Side-chain changes in a nanobody against a DJ-1/PfpI domain-containing protein

The target was a DJ-1/PfpI domain-containing protein from Endogonaceae.

Target sequence: MSQKRALVLITDGADEIQVTVTANVLRRANINVVVAGVALKNPAYAECSRGVKIIPDISFEHKTPDWDQVGSQ

Starting nanobody, numbered sequentially along the chain: QVQLQESGGGLVQAGGSLRLSCAASGRTDDILYVGWFRQAPGKEREFVAAINMILGTIYDADSVKGRFAISRDNAKNTVYLQMNSLKPEDTAVYYCAAKVLLYYPRGHSIKAYWGQGTQVTVSS

Here is the predicted structure of the unmutated complex.
Amino acid sequence: MSQKRALVLITDGADEIQVTVTANVLRRANINVVVAGVALKNPAYAECSRGVKIIPDISFEHKTPDWDQVGSQ
Amino acid sequence: QVQLQESGGGLVQAGGSLRLSCAASGRTDDILYVGWFRQAPGKEREFVAAINMILGTIYDADSVKGRFAISRDNAKNTVYLQMNSLKPEDTAVYYCAAKVLLYYPRGHSIKAYWGQGTQVTVSS
């Protein structure tokens, strides 16, 4: 049967320990985790509360989504 | 996979209103965005409005701002487009589309799924 799935949200100012541990623990439990950036100042990364930069798997856009674009890994 | 079915189109006089529905089925929990597009004969498909299904953020095209409103039902399986103050220029086939997060064992992707469209005709 299919692997369980989780969407983890990250913003600028997030606690990098919380986000990283959440993703790590869920992935260790064989859950397929996608980290999504929310309203990031720079859509390429979240700048966390202590300055660690985390590259999300996807980013939710502030502006009209591009429907011609398809992301993958 | 996700299937989308539009309904609610029809013929209406200028100044009138219509409400379009987009019913989603399949793996609806993985839908990130639902949007409405329209295409008039001989023209390119045009973005109308969208909603982020995770956050609830709403996006409108300038051409419909203040006249059209996108919303969703409580179960989040149906998205609506309320169209007010309709003009003959709004005449088009209206399409519902969804951006869906696909999970693979090693990665992910985002894929768009499209409905078959519903005709809206606004008479003078």
């Amino acid at each position: 049967m299919s692997q369980k799935r989780a969407l983890v949200l990250i913003t600028d100012g997030a606690d990098e320990i919380q986000v990283t541990v959440t993703a790590n623990v869920l992935r260790r439990a064989n859950i397929n985790v996608v980290v999504a950036g929310v309203a990031l100042k720079n859509p390429a990364y979240a700048e966390c509360s202590r300055g660690v930069k985390i590259i999300p798997d996807i980013s939710f856009e502030h502006k009209t989504p591009d429907w011609d674009q398809v992301g993958s890994q | 996979q996700v299937q989308l079915q539009e309904s609610g189109g029809g013929l209406v006089q200028a100044g009138g209103s219509l409400r379009l529905s987009c019913a989603a089925s399949g793996r609806t929990d993985d839908i990130l965005y639902v949007g409405w597009f329209r295409q008039a004969p001989g023209k390119e498909r045009e973005f109308v409005a969208a909603i982020n299904m995770i956050l609830g953020t709403i996006y409108d095209a300038d051409s419909v701002k203040g006249r059209f409103a996108i919303s969703r039902d409580n179960a989040k399986n149906t998205v609506y487009l309320q169209m007010n103050s309709l003009k003959p220029e709004d005449t088009a086939v209206y399409y519902c589309a969804a951006k869906v997060l696909l999970y693979y064992p090693r990665g992910h992707s985002i894929k768009a799924y499209w409905g078959q469209g519903t005709q809206v005709t606004v008479s003078s």

All structures and statements about binding below came from computation, and none from experiment.

(1) The first variant had valine in place of Lys111, a nanobody CDR3 residue that only grazed target Val70. It ranked about level with the parent sequence (the best design so far, here the starting one) and was not kept. The valine lay just within reach of target Gly71, and nanobody Tyr33 lost its hydrogen bond to the backbone of target Glu61.

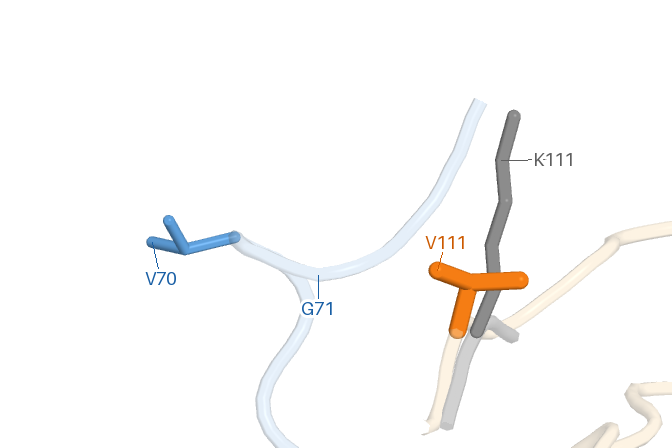
Valine in place of Lys111 near target Val70 and Gly71, with the old side chain in gray, the new one in orange and target residues in blue. In every panel, a dashed line is a polar contact in that particular model; the text follows the consensus of the predictions, so the two can differ.

(2) Leucine was put in place of Ala98, which in CDR3 had marginal contact with target Trp67. The predicted effect was neutral, and the alanine stayed. Leucine came no more firmly against Trp67, suggesting that extra bulk here added little to the interface.

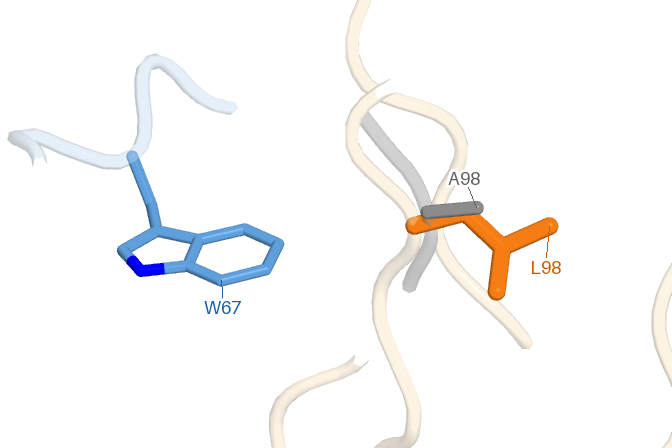
Leucine in place of Ala98, with target Trp67.

(3) Two CDR3 changes were combined: phenylalanine in place of Leu101, which rested on target Val34, and aspartate in place of Pro105, which brushed target Gln3 and Asn32. The variant ranked far worse and was discarded. No reliable binding arrangement emerged, so new contacts could not be assigned. A bulky ring, an added charge or the loss of proline's rigidity could each have contributed.

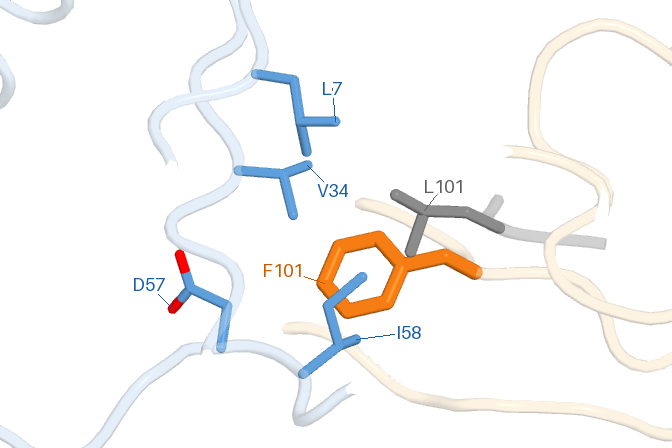
Phenylalanine in place of Leu101, with target Leu7, Val34, Asp57 and Ile58.

(4) This variant carried leucine in place of Lys99, a CDR3 residue that lay against target Trp67 and hydrogen-bonded to the backbone of target Asp66. The change was predicted to improve binding, and the variant became the parent sequence. Leucine gave up the hydrogen bond but met target Pro65, Trp67 and Val70, a nonpolar patch that probably suited it better than a charged side chain. Elsewhere, nanobody Ile110 also reached target Val70, while Tyr33 lost its bond to the target's Glu61 backbone.

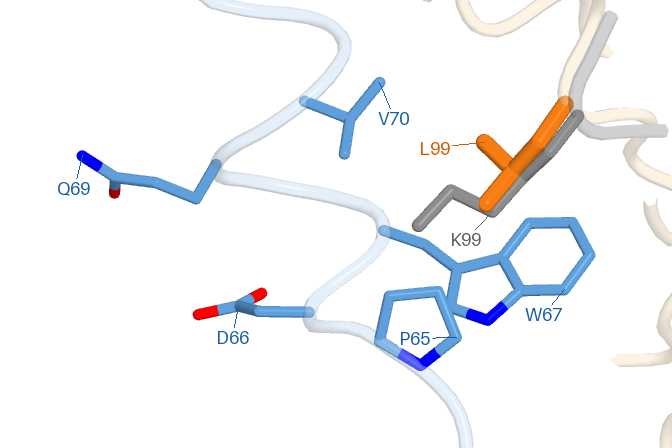
Leucine in place of Lys99, with target Pro65, Asp66, Trp67, Gln69 and Val70.

(5) In CDR3, methionine was introduced in place of Ala97, which contacted target Trp67, together with valine in place of Tyr104, which skimmed target Asn32. The predicted effect was negative, and neither change was retained. Methionine met target Val70 instead of Trp67, and the valine's backbone hydrogen-bonded to Asn32. Nanobody Phe47 switched from target Thr64 to Trp67, and Tyr59 lost its hold on target Glu61 and Lys63. This rearrangement may have been costly, but it could not be traced to either change alone.

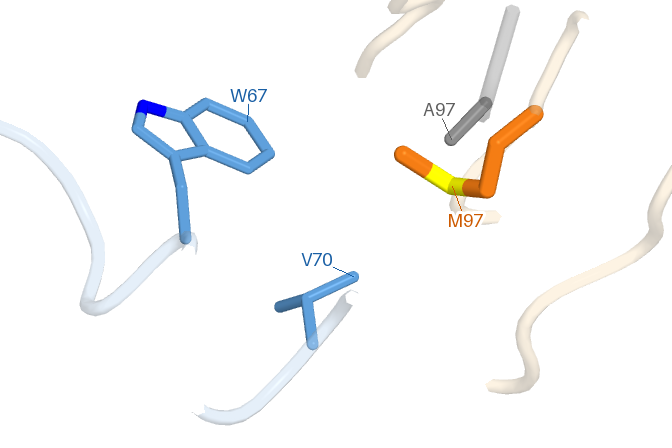
Methionine in place of Ala97, with target Trp67 and Val70.

(6) Valine was tested in place of Tyr33, the CDR1 residue whose ring spanned target Phe60, Pro65 and Trp67. It was predicted to impair binding severely and was dropped. Only the Trp67 contact survived, so the short side chain probably left much of this hydrophobic surface uncovered.

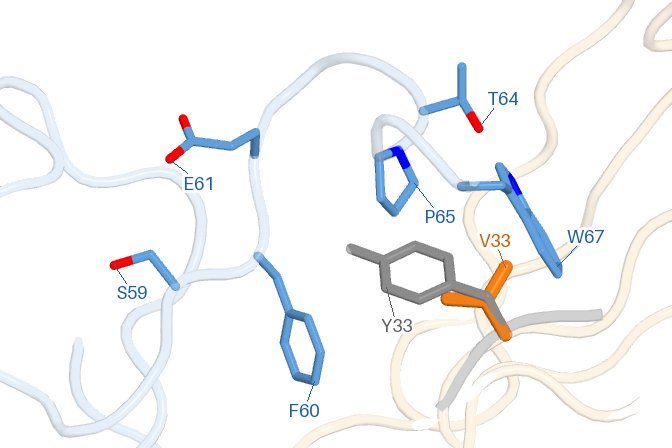
Valine in place of Tyr33, with target Ser59, Phe60, Glu61, Thr64, Pro65 and Trp67.

(7) The next change was serine in place of Gly35, a CDR1 residue in slight contact with target Trp67. The variant ranked worse, so glycine remained. Serine pressed against Trp67, and nanobody Ala112 gained contact with target Val70. These gains did not explain the result, although a hydroxyl beside the indole ring may have been crowded or left without a partner.

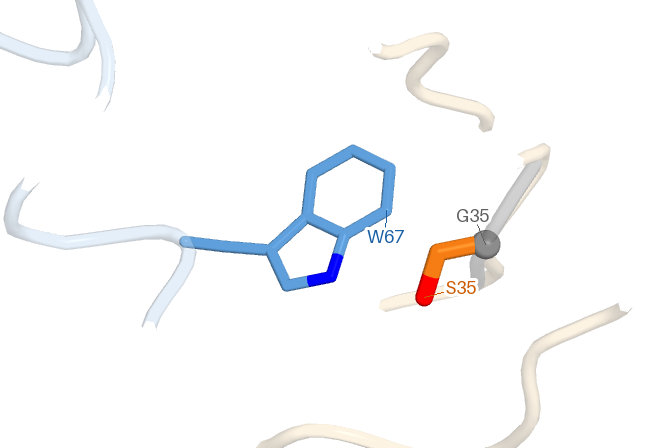
Serine in place of Gly35, with target Trp67.

(8) Tyrosine was put in place of Leu101, the CDR3 residue resting on target Val34. The predicted effect was strongly negative, and the change was rejected. Tyrosine touched both Val34 and target Ile58, but nanobody His108 lost contact with Val34, and Tyr103 with target Ala6. The ring seemed to crowd its neighbours, a reading consistent with the phenylalanine in variant 3, though that variant held a second change.

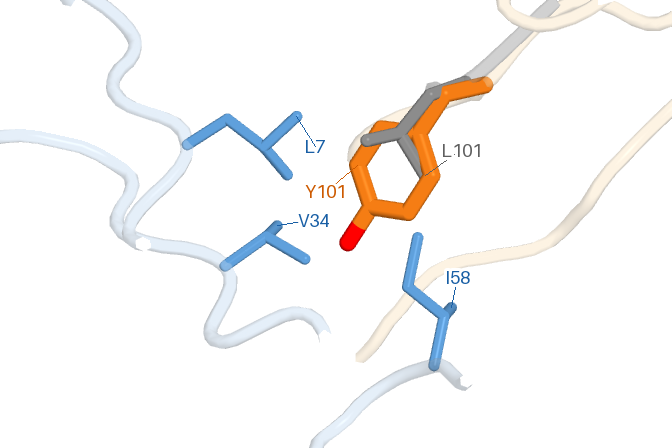
Tyrosine in place of Leu101, with target Leu7, Val34 and Ile58.

(9) This variant had valine in place of Ala98, at the fringe of target Trp67. It ranked much like the parent sequence, which was retained. Valine also only grazed Trp67, although Trp114 in the nanobody framework now met that residue. As with leucine, a larger side chain seemed to be tolerated here without benefit.

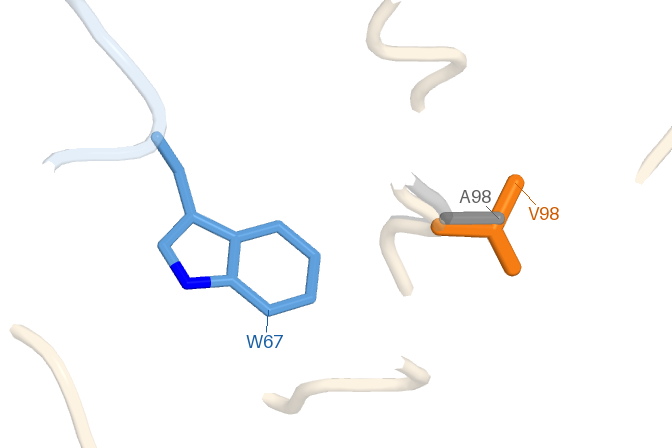
Valine in place of Ala98, with target Trp67.

(10) Isoleucine was tried in place of His108, which in CDR3 contacted target Val34, Asp57 and Ile58 and hydrogen-bonded to the Asp57 backbone. Binding was predicted to be impaired, and the histidine was kept. Isoleucine still touched Val34 and Asp57 but lost Ile58 and the hydrogen bond. The site appeared to favor a ring that could both pack and donate a hydrogen bond.

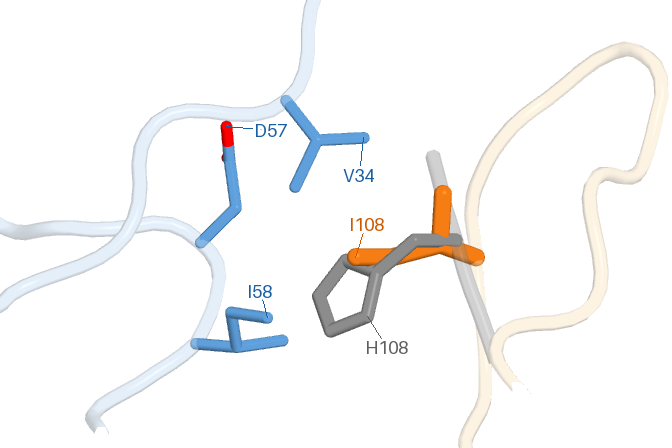
Isoleucine in place of His108, with target Val34, Asp57 and Ile58.

(11) In CDR2, valine was put in place of Leu55, which sat against target Val38 and Phe60. Predicted binding was essentially unchanged, and the variant was not taken forward. Valine kept both contacts, so a somewhat shorter aliphatic side chain seemed sufficient.

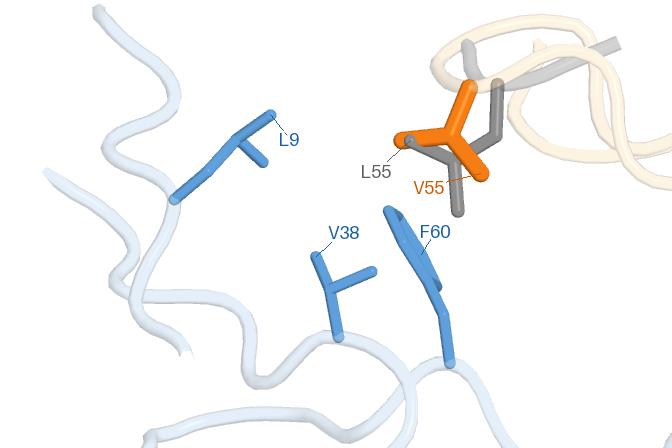
Valine in place of Leu55, with target Leu9, Val38 and Phe60.

(12) Lysine was introduced in place of Ala112, a CDR3 residue with only glancing contacts to target Trp67, Val70 and Gly71. The predicted effect was positive, and this variant became the parent sequence. Lysine hydrogen-bonded to the backbone of Trp67. Its long, flexible side chain probably brought an amino group to a carbonyl that alanine could not engage.

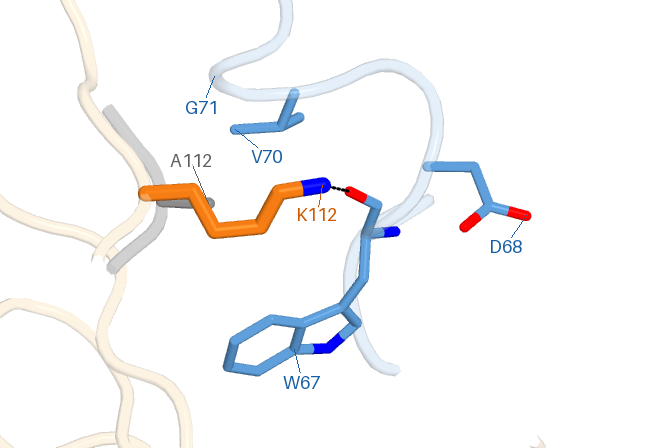
Lysine in place of Ala112, with target Trp67, Asp68, Val70 and Gly71.

(13) The variant contained tryptophan in place of Tyr103, a CDR3 residue lying across target Arg5, Ala6, Asn32 and Val34. It ranked worse and was set aside. Tryptophan reached the same residues, but nanobody Asp30 no longer packed against target Arg5, nor Pro105 against target Asn32. Although the backbone of nanobody Tyr104 gained a hydrogen bond to Asn32, the larger ring may have disturbed the surrounding fit.

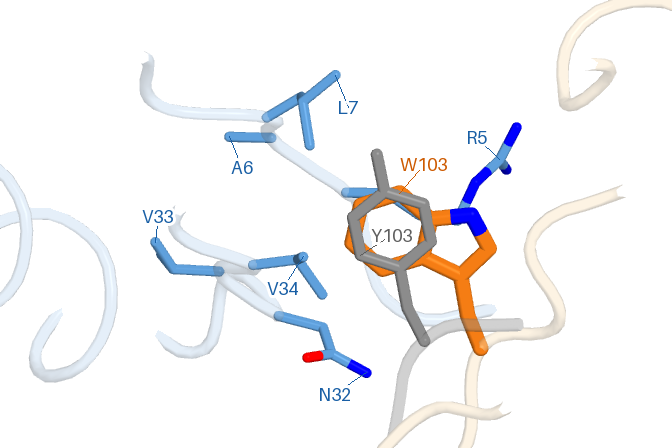
Tryptophan in place of Tyr103, with target Arg5, Ala6, Leu7, Asn32, Val33 and Val34.

(14) Glutamate in place of Ser109, which had no consistent target contact, was combined with valine in place of Lys111, which grazed target Gly71. This CDR3 pair ranked better, and both changes entered the parent sequence. Glutamate found no consistent partner either, whereas valine and nanobody Tyr113 met target Gln73, and nanobody Lys112 packed against target Val70 and hydrogen-bonded to its backbone. The target's C-terminal segment thus appeared more closely held. Valine alone had been neutral in variant 1, but on a different parent sequence, so neither change could be given the credit.

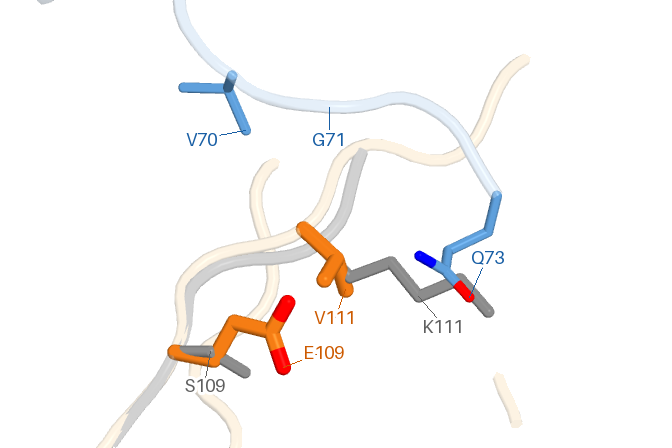
Valine in place of Lys111 and glutamate in place of Ser109, with target Val70, Gly71 and Gln73.

(15) Tyrosine was tested in place of Leu32, a CDR1 residue in contact with target Phe60. The change was predicted to impair binding and was not adopted. Tyrosine kept Phe60 and added target Ile58, while nanobody Asp29 formed a salt bridge with target Arg5. These contacts did not account for the decline.

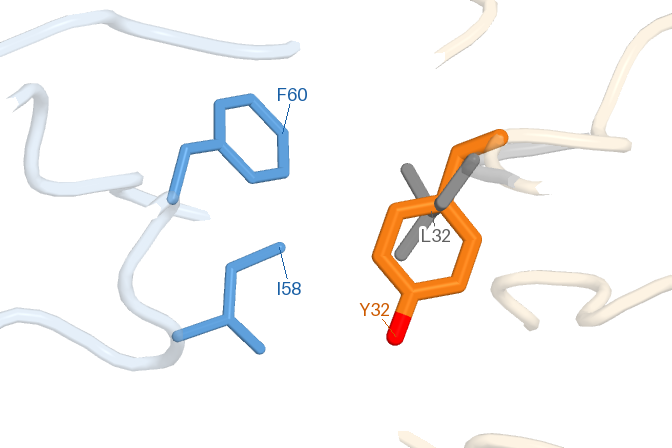
Tyrosine in place of Leu32, with target Ile58 and Phe60.

(16) This variant had isoleucine in place of Tyr33, the CDR1 residue covering target Phe60, Pro65 and Trp67. It ranked worse, leaving the parent sequence unchanged. Isoleucine held Pro65 and Trp67 but missed Phe60. The penalty was smaller than with valine, as might be expected if it depended on how much of the patch remained covered.

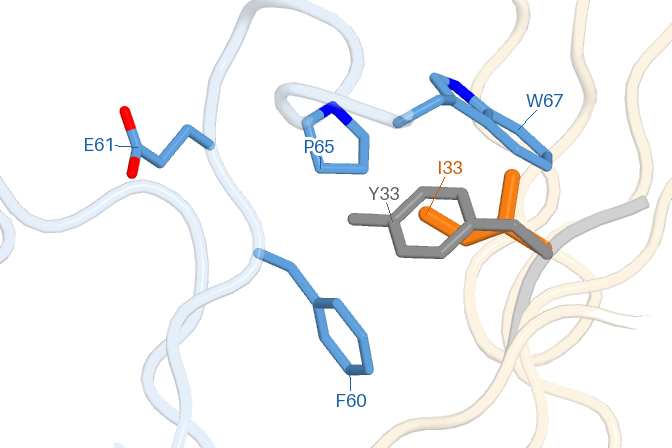
Isoleucine in place of Tyr33, with target Phe60, Glu61, Pro65 and Trp67.

(17) Phenylalanine was then put in place of Tyr33, against the same target patch. The predicted effect was negligible, and tyrosine was retained. Phenylalanine preserved the contacts with target Phe60, Pro65 and Trp67. Taken with the valine and isoleucine variants, this suggested that the aromatic ring mattered and the hydroxyl was dispensable.

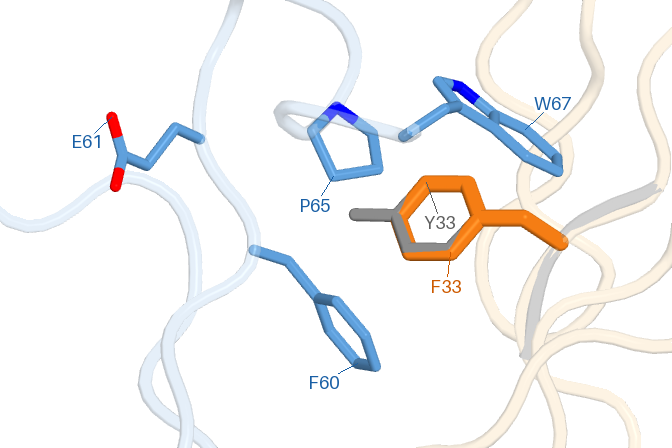
Phenylalanine in place of Tyr33, with target Phe60, Glu61, Pro65 and Trp67.

(18) Asparagine in place of Asp30 was paired with histidine in place of Lys112. In CDR1, Asp30 had formed a salt bridge with target Arg5. In CDR3, Lys112 had hydrogen-bonded to the backbone of target Trp67 and Val70, touched Val70 and Ser72, and bonded main chain to main chain with Gly71 and Gln73. The predicted effect was strongly negative, and both changes were rejected. Asparagine made a hydrogen bond to Arg5, with nanobody Asp29 taking over the salt bridge. Histidine kept only the Trp67 bond, and nanobody Tyr113 and Trp114 lost target Gln73 and Ser72, respectively. Release of the target's C-terminal segment was a plausible cause, but the two changes were not tested separately.

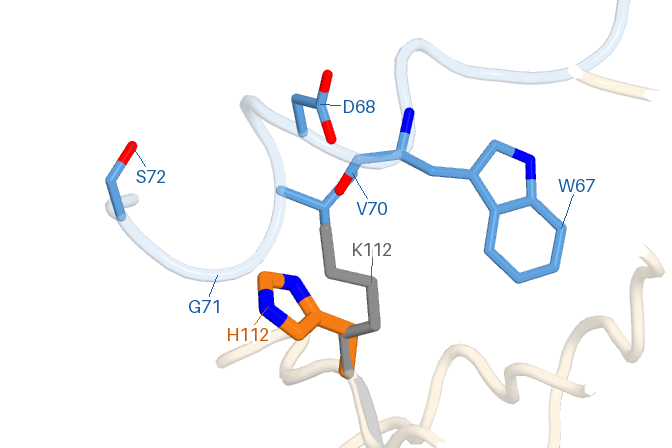
Histidine in place of Lys112, with target Trp67, Asp68, Val70, Gly71 and Ser72.

(19) Glycine was introduced in place of Tyr103, the CDR3 residue spanning target Arg5, Ala6, Asn32 and Val34. The variant ranked far worse and was discarded. Glycine made no lasting contact, and more distant interactions also lapsed, including nanobody Leu55 with target Val38 and nanobody Tyr59 with target Glu61. The tyrosine ring probably helped to anchor the whole arrangement.

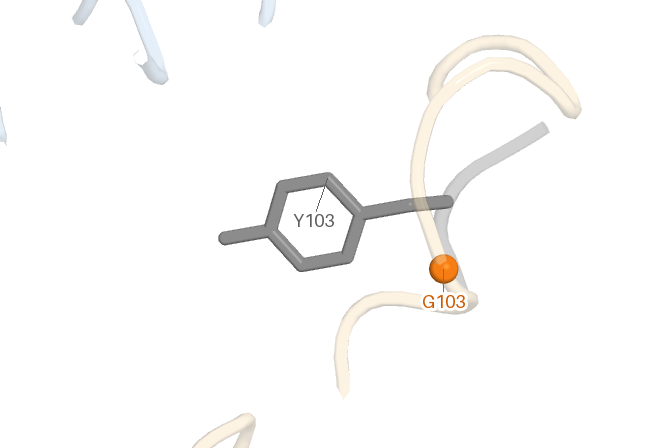
Glycine in place of Tyr103, with the old nanobody overlaid on the new pose and no target residue near enough to be drawn.

The best design was variant 14, with leucine in place of Lys99, glutamate in place of Ser109, valine in place of Lys111 and lysine in place of Ala112. It ranked far better than the starting nanobody, and its interface was predicted with confidence.

Final sequence: QVQLQESGGGLVQAGGSLRLSCAASGRTDDILYVGWFRQAPGKEREFVAAINMILGTIYDADSVKGRFAISRDNAKNTVYLQMNSLKPEDTAVYYCAALVLLYYPRGHEIVKYWGQGTQVTVSS

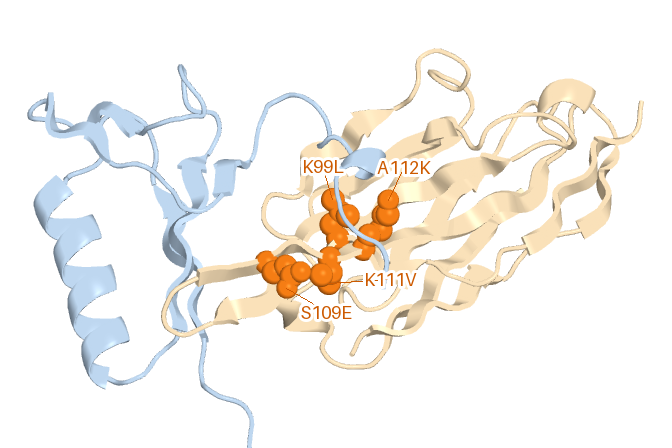
The final complex, with the target in pale blue, the nanobody in pale orange and the side chains that differ from the start as orange spheres.

The predictions favored nonpolar cover for the target's Phe60, Pro65, Trp67 and Val70, supplied by an aromatic ring at nanobody position 33 and leucine at 99. Around target Arg5, Asn32, Val34 and Asp57, they favored tyrosine at 103, leucine at 101 and a hydrogen-bonding histidine at 108. They also favored lysine at 112 to engage the target backbone at Trp67 and Val70, along with the pairing of Glu109 and Val111. The salt bridge from nanobody Asp30 to target Arg5 persisted, though its value was not isolated. Positions 55 and 98 tolerated the aliphatic alternatives tried.

The changes to avoid, on these predictions, were branched aliphatic residues at 33 or 108, glycine or tryptophan at 103, tyrosine at 32 or 101, and serine at 35. Added contacts alone did not improve predicted binding, which appeared to depend on side chains that fitted their patch of the target without displacing their neighbours.